The target is an XkdX family protein from Brevibacillus, possibly a single domain of it.

Target sequence: MAQTFKPYMVSFYSNAVYLNGSRQLPELDPVYQQPVMQFAADNYTESLIDNSLMQGWITQEEYNATMEKRTNV

Starting minibinder sequence: SSDEKELRELLIELRDAVNDGDVDEAKKLVKELERRSNSPVARRFVEQLHELLEDVRNTDDEDERSEKIEHMQEAVEMLLQLVEREEKKKQ

Predicted complex (target, then binder):
Amino acid sequence: MAQTFKPYMVSFYSNAVYLNGSRQLPELDPVYQQPVMQFAADNYTESLIDNSLMQGWITQEEYNATMEKRTNV
Amino acid sequence: SSDEKELRELLIELRDAVNDGDVDEAKKLVKELERRSNSPVARRFVEQLHELLEDVRNTDDEDERSEKIEHMQEAVEMLLQLVEREEKKKQ
């Protein structure tokens, strides 16, 4: 599936994956998967990302990748 | 709770307006959603819908405009699913 990357969709997809589970990362066009994880790492608290794992909306591997993108400043 | 049901009904109307290409009606509905959203997550989502809708209104090329409308349809569906899940959690 060859979608053109639209920056304005990154936040919508990230909210859907991490905040309510209405989408899952593998369902997204591949061009969005890294930007969506980066958006979540940049914009959500650790506890929100933890919750997405506990709810089963993301996998352990996706959680680890997201947490590696977080800035520890 | 009646507040979540009102948001759900407004989102259904928004979905219908976007599907019909009625961007003026969609703008009215997005403004009402902004007034009624109590959650920071939902409010941020609605603000981003408002920005996308204004981008649609300012896009003259038919093919580009149609693509943005399709993205808006997808975004509205994601927000509708969020509200439906929040409604079920409170029942």

All structures and binding effects here, however plausible, were computed rather than measured.

The first mutant combined E74M and M78Y, on the binder's fourth helix, and was predicted to hurt binding. Glu74 had hydrogen-bonded to the target's Tyr13, while Met78 lay against its Phe12, Tyr13, Ala16 and Arg23. The mutant could not be placed reliably on the target. Methionine gives up the hydrogen bond, and a rigid tyrosine may fit poorly among those rings.

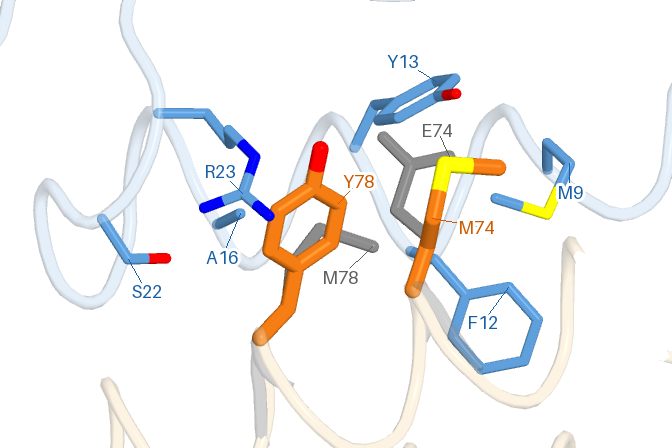
M78Y and E74M laid onto the earlier pose near target Phe12 and Tyr13, with old side chains gray, new ones orange and target residues blue. These views use one predicted model apiece and draw its polar contacts as dashes; the discussion ignores those that don't recur across predictions.

With R44F and L82Q, the binder was expected to bind equally well. On the third helix, Arg44 had only grazed the target's Asn43, whereas phenylalanine packed against its Ser11 and Phe39. On the fourth, Gln82 traded leucine's packing on target Asn20 for a hydrogen bond to Asn15. Neither mutation was kept.

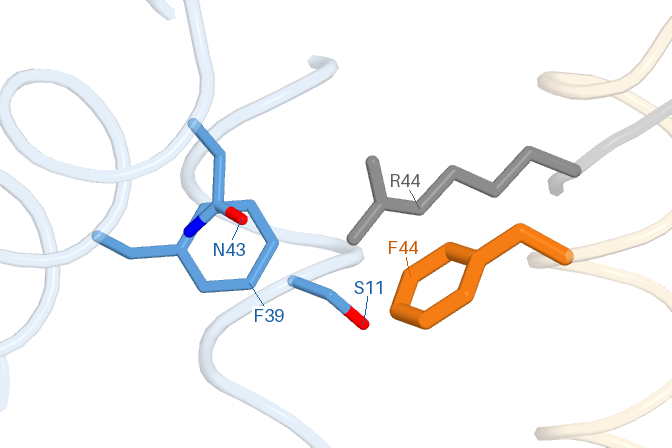
R44F with target Ser11, Phe39 and Asn43.

After E51A and H71D, predicted affinity increased. Binder position 51 had no lasting target contact in either form. Asp71, on the fourth helix, kept histidine's packing on target Lys6, Tyr8 and Met9 and its hydrogen bond to Tyr8, and added a salt bridge to Lys6. That charge pair was the likeliest explanation, though it was not tested alone. Both mutations entered the running best.

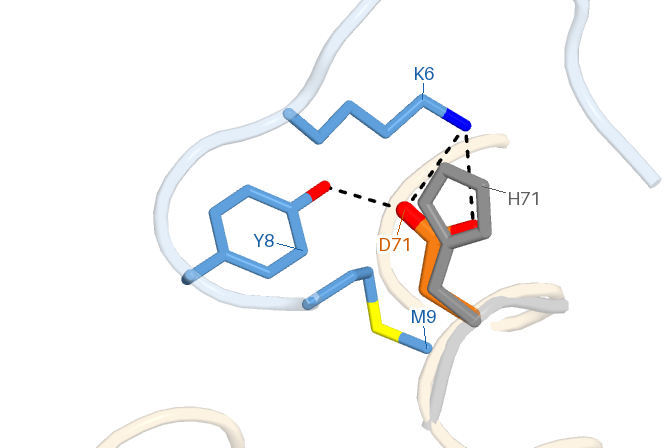
H71D with target Lys6, Tyr8 and Met9.

For L52K with D71N, the predicted outcome was a large loss of affinity. Leu52, on the third helix, had rested on the target's Tyr8 and Phe12. No dependable pose emerged, but lysine would bring a charge to that aromatic surface, and neutral asparagine could not keep the salt bridge to target Lys6.

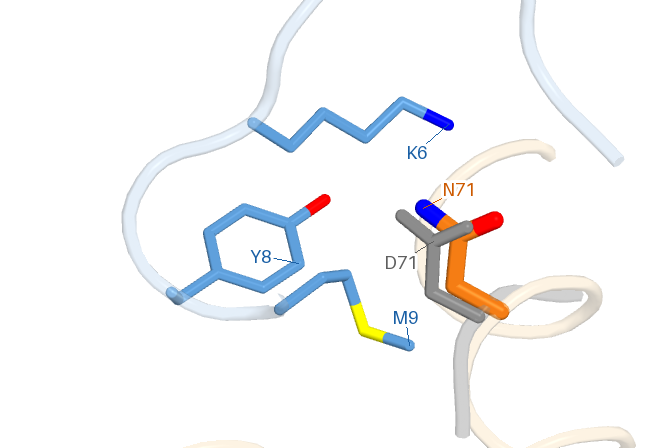
D71N laid onto the earlier pose beside target Lys6, Tyr8 and Met9.

In the mutant carrying E67D and M78Y, the modelled interaction was weakened. Glu67, on the fourth helix, had formed a salt bridge with target Lys6, which the shorter aspartate might struggle to reach. The pose was uncertain, and a second loss involving Tyr78 cast suspicion on that ring without isolating it.

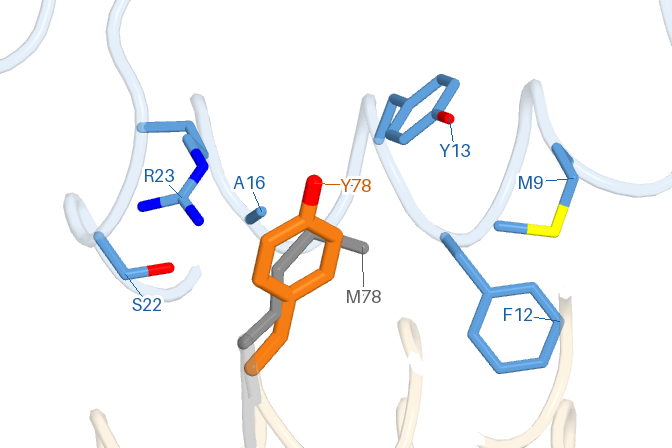
M78Y near target Phe12, Tyr13, Ala16 and Arg23.

The pair D71F and E74D was predicted to hurt binding. The new contacts could not be trusted, but phenylalanine can make neither of Asp71's polar links, to target Lys6 and Tyr8. Shortening Glu74 may also have strained its hydrogen bond to target Tyr13.

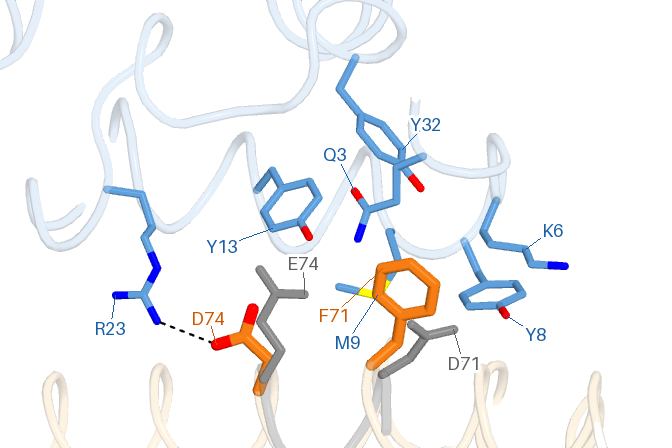
D71F and E74D near target Lys6, Tyr8, Met9 and Tyr13.

With F45M and Q48A, both on the third helix, the binder was expected to bind about as well. Phe45 had covered target Phe12, Asn15 and Ala16, and methionine covered Ser11, Phe12 and Asn15. Ala48 lost glutamine's packing on Ser11 and hydrogen bond to Asn15, but still touched Phe12. Keeping nonpolar contact with that ring may have been enough. The running best stood.

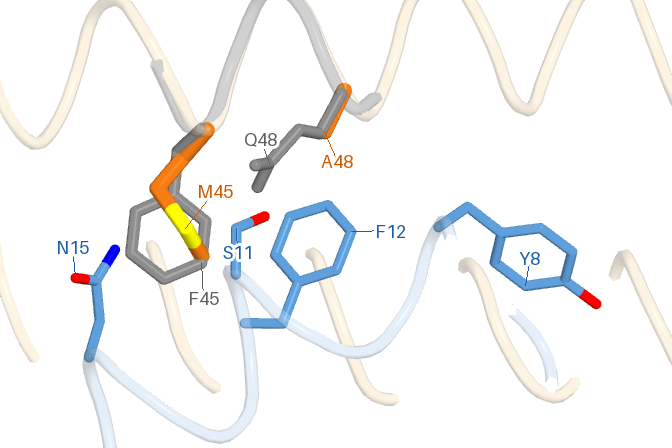
F45M and Q48A near target Ser11, Phe12 and Asn15, with the old binder laid onto the new pose.

After F45W and D71F, predicted affinity fell sharply, and the mutant had no well-defined position on the target. Besides removing Asp71's polar contacts, this pair put a bulky double ring where Phe45 had met target Phe12, Asn15 and Ala16, possibly crowding the target's helix.

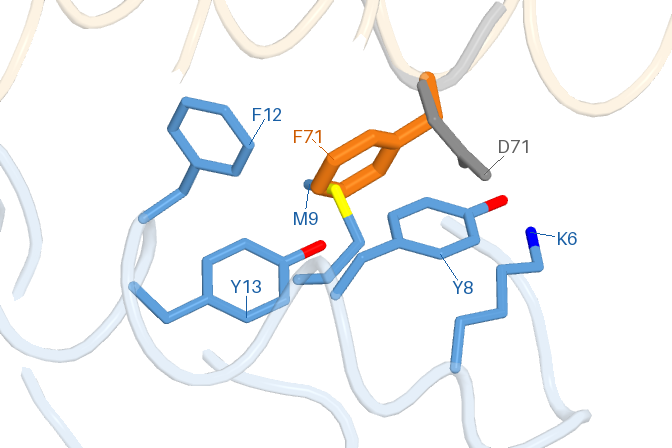
D71F laid onto the earlier pose near target Lys6, Tyr8 and Met9.

For E74D with A75R, the predicted outcome was a large loss of affinity. Little Ala75, on the fourth helix, had sat directly against target Phe12, where a long, charged arginine probably had no room. The pose was unresolved, and the shorter Asp74 may have contributed by slipping away from target Tyr13.

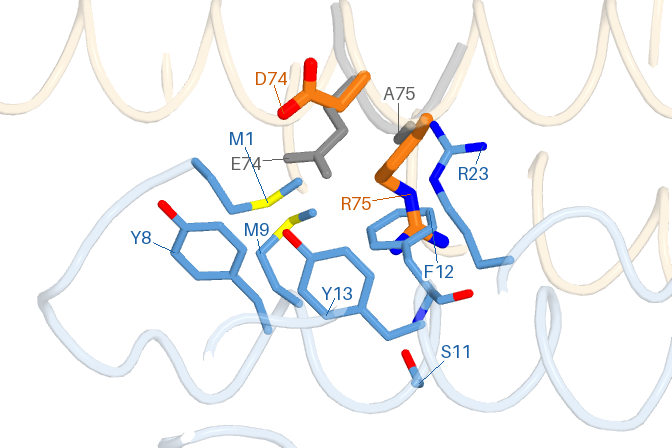
E74D and A75R laid onto the earlier pose near target Phe12 and Tyr13.

In the E77Q and M78Q mutant, the modelled interaction was weakened, with no reliable pose. Glu77, on the fourth helix, had made no consistent target contact, so suspicion fell on position 78. Glutamine is about methionine's size, but its polar amide may suit target Phe12, Tyr13 and Ala16 less well.

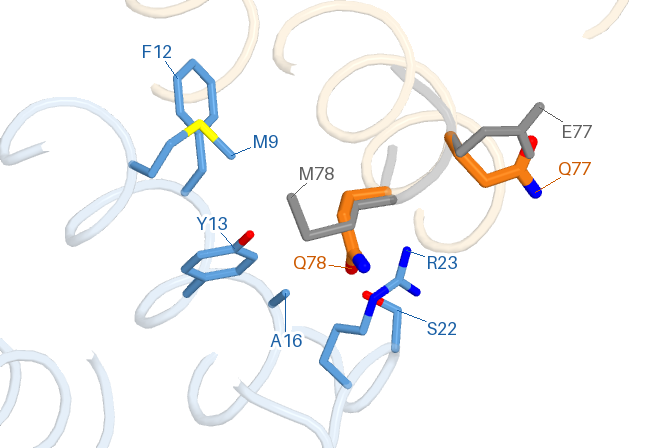
M78Q and E77Q laid onto the earlier pose near target Phe12, Tyr13 and Ala16.

The pair E74L and R85L was predicted to be neutral for binding. Leu74 exchanged the hydrogen bond to target Tyr13 for packing on Met9. Farther along the fourth helix, Arg85 had hydrogen-bonded to the backbone of target Asn20 and Gly21, while leucine merely brushed Ser22. These hydrogen bonds thus appeared dispensable here, and the running best was unchanged.

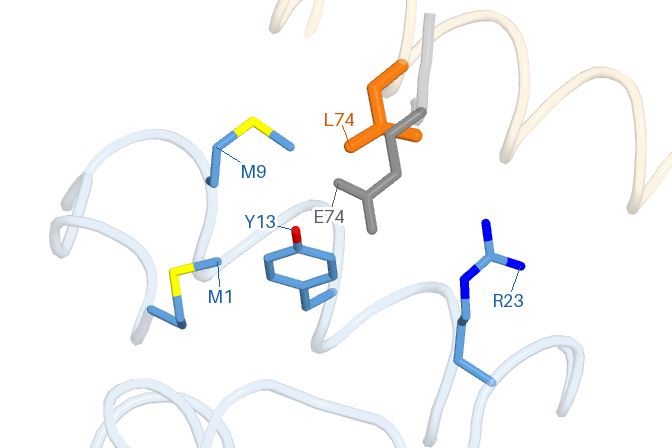
E74L with target Met1, Met9, Tyr13 and Arg23.

With V41L and R85L, the binder was expected to bind equally well. Leu41, on the third helix, kept valine's contact with target Leu19 and also reached target Tyr44. Leu85 packed on target Asn20 in place of arginine's hydrogen bonds. The extra nonpolar contact brought no net benefit and was not carried forward.

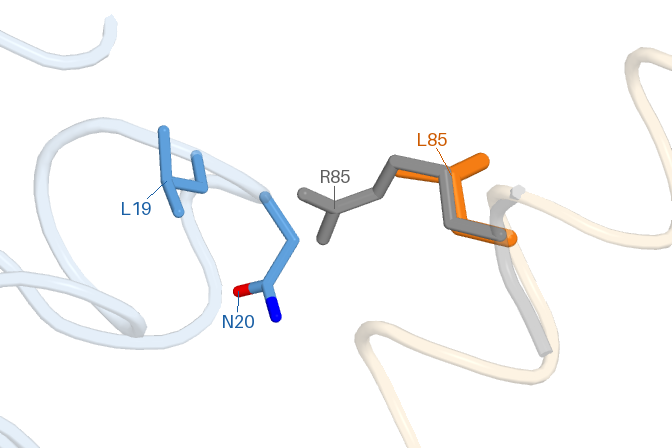
R85L beside target Leu19 and Asn20, with the old binder laid onto the new pose.

After D71P and E74H, predicted affinity dropped steeply. The binding geometry was uncertain, but proline lacks the backbone hydrogen that a helix needs and could have distorted the fourth helix. The pair also removed the acids that had engaged target Lys6, Tyr8 and Tyr13.

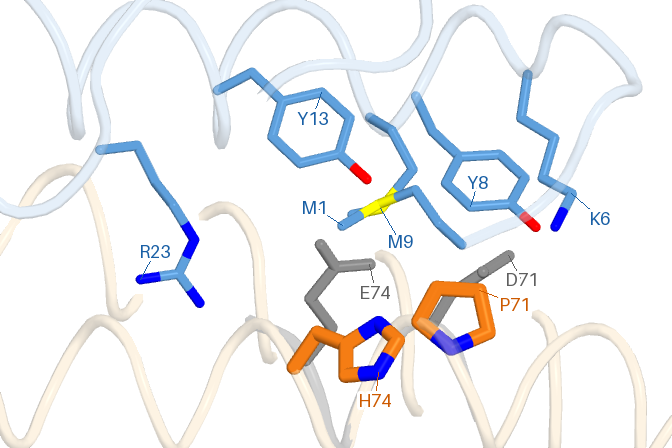
D71P and E74H laid onto the earlier pose near target Lys6, Tyr8 and Tyr13.

For V41N, F45L and M78I together, the predicted outcome was a gain of affinity. Asn41 still touched target Leu19, and Leu45 lay on Ser11, Phe12 and Asn15, no longer reaching Ala16. Ile78 kept methionine's packing on target Phe12, Tyr13 and Ala16, left Arg23, and made a backbone hydrogen bond to Asn20. The binder's Glu74 gained a salt bridge to Arg23. Compact aliphatic side chains may have let the helices settle better, though no single mutation could be credited. All three joined the running best.

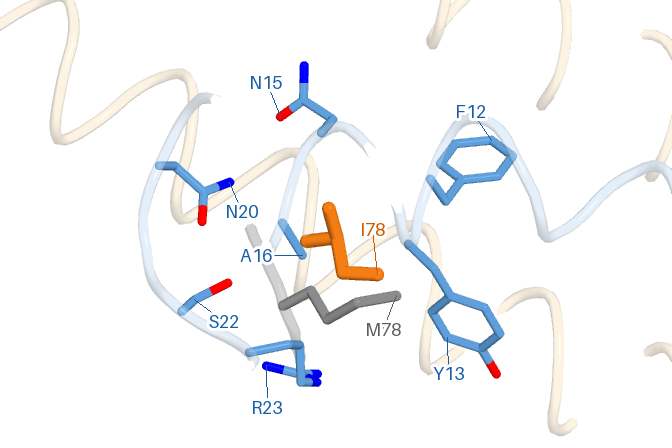
M78I near target Phe12, Tyr13, Ala16, Asn20 and Arg23.

In the L52I and Q81E mutant, the modelled interaction was strengthened. Ile52 packed on target Tyr8 as leucine had. On the fourth helix, Glu81 kept glutamine's contacts with target Ser22 and turned a hydrogen bond to Arg23 into a salt bridge, a plausible source of the gain. Other contacts shifted too, including the binder's Asn41 moving from target Leu19 to Asn15. This became the running best.

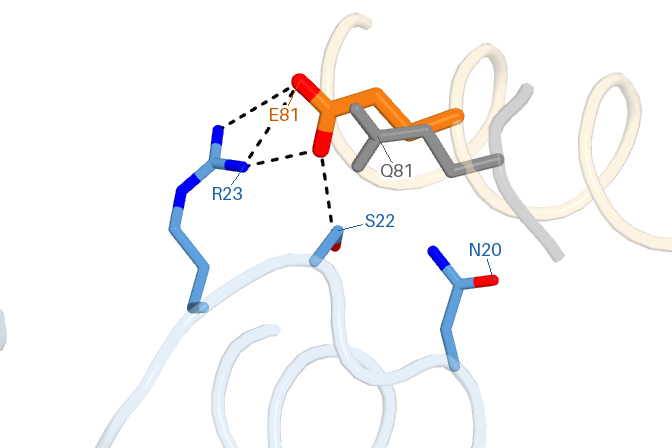
Q81E with target Asn20, Ser22 and Arg23.

The pair L79I and E81L was predicted to hurt binding. Position 79, on the fourth helix, packed on target Phe12 either way. Leu81 only skimmed target Asn20 and Ser22, losing the hydrogen bond to Ser22 and the salt bridge to Arg23. A nonpolar side chain seemed ill suited to this polar loop.

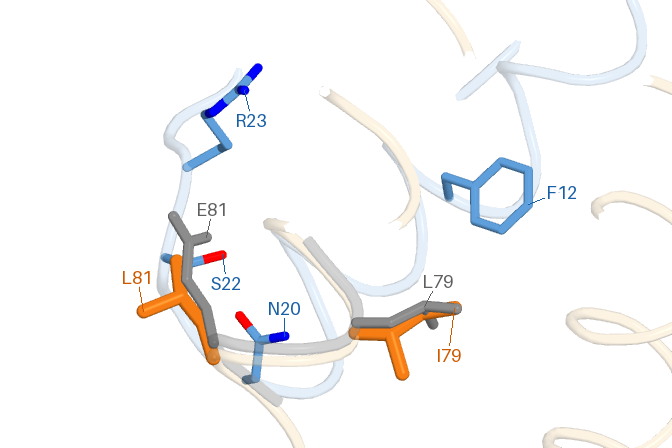
E81L and L79I with target Phe12, Asn20, Ser22 and Arg23.

With R44V and L79I, the binder was expected to bind about as well. Arg44 had by now come to rest on target Phe39, which valine scarcely reached, and Ile79 again met Phe12. Since L79I was tolerated here, E81L probably explained the preceding loss. The running best remained in place.

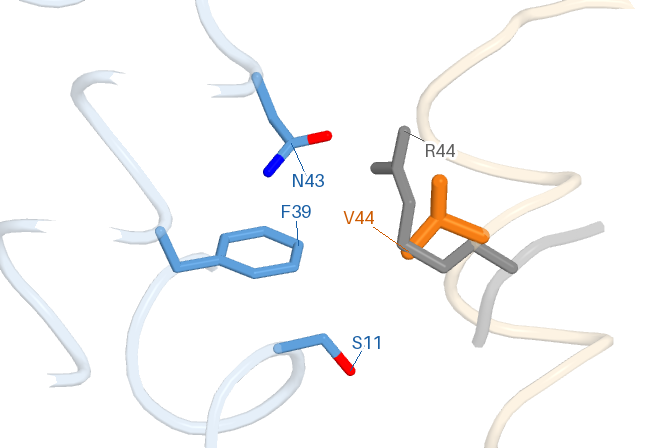
R44V with target Ser11, Phe39 and Asn43.

After K68H and D71W, predicted affinity increased. On the fourth helix, Lys68 had leaned on target Lys6, whereas histidine packed against Tyr8 and hydrogen-bonded to it. Trp71 gave up aspartate's polar links but spread across target Met1, Thr4, Lys6, Tyr8, Met9, Tyr13 and Tyr32, and the binder's Glu67 gained contacts with Thr4 and Lys6. Phe71 had appeared only in weaker mutants, so tryptophan's greater reach, its new neighbor His68, or both may have mattered. Both mutations were carried forward.

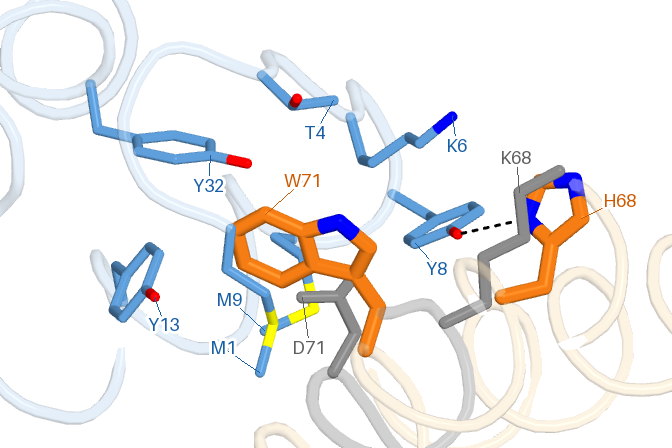
D71W and K68H with target Met1, Thr4, Lys6, Tyr8, Met9, Tyr13 and Tyr32.

For D55A, W71D and L82R, the predicted outcome was essentially no change in affinity. Position 55, on the third helix, hardly touched target Tyr8 in either form. Asp71 lost tryptophan's broad coverage but recovered the salt bridge to target Lys6 and the hydrogen bond to Tyr8. Arg82 hydrogen-bonded to target Asn15 while giving up leucine's packing on Ala16 and backbone hydrogen bond to Asn20. Polar contacts may have offset the lost packing, and the mutant was not adopted.

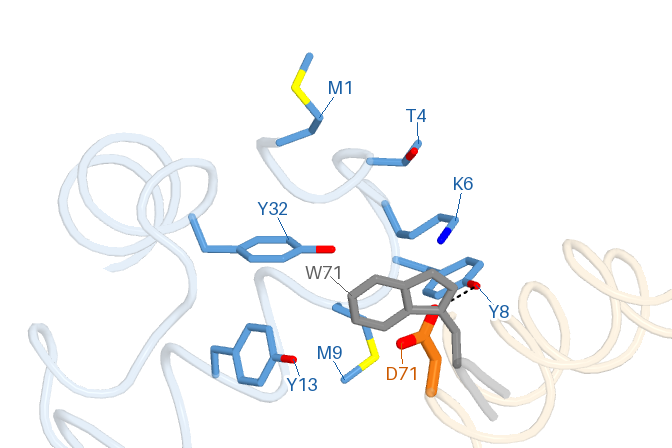
W71D near target Lys6, Tyr8, Met9, Tyr13 and Tyr32.

The best design overall therefore carried V41N, F45L, E51A, L52I, K68H, H71W, M78I and Q81E. It had a confidently modelled interface and was predicted to bind far better than the starting design.

Final sequence: SSDEKELRELLIELRDAVNDGDVDEAKKLVKELERRSNSPNARRLVEQLHAILEDVRNTDDEDERSEHIEWMQEAVEILLELVEREEKKKQ

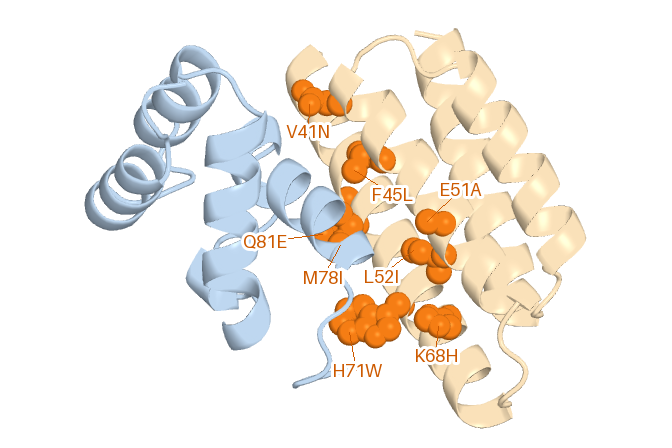
The final complex, with the target pale blue, the binder pale orange and side chains that differ from the start as orange spheres.

Overall, the predictions favored a nonpolar core around the target's Tyr8, Phe12 and Tyr13, built from aliphatic side chains at binder positions 45, 49, 52, 78 and 79 and a small alanine at 75. At binder position 71 they favored either tryptophan spread over the target's N-terminal region or aspartate paired with its Lys6, alongside His68 bonding to target Tyr8. Around the core they favored glutamates, with binder Glu67 facing target Lys6, and Glu74 and Glu81 facing Arg23. Positions 41, 44, 82 and 85 appeared more forgiving.

The substitutions to avoid, each seen only in combination, were a positive charge at binder position 52 or 75, tryptophan at 45, tyrosine or glutamine at 78, proline or phenylalanine at 71, the shorter aspartate at 74, and leucine in place of the acid at 81.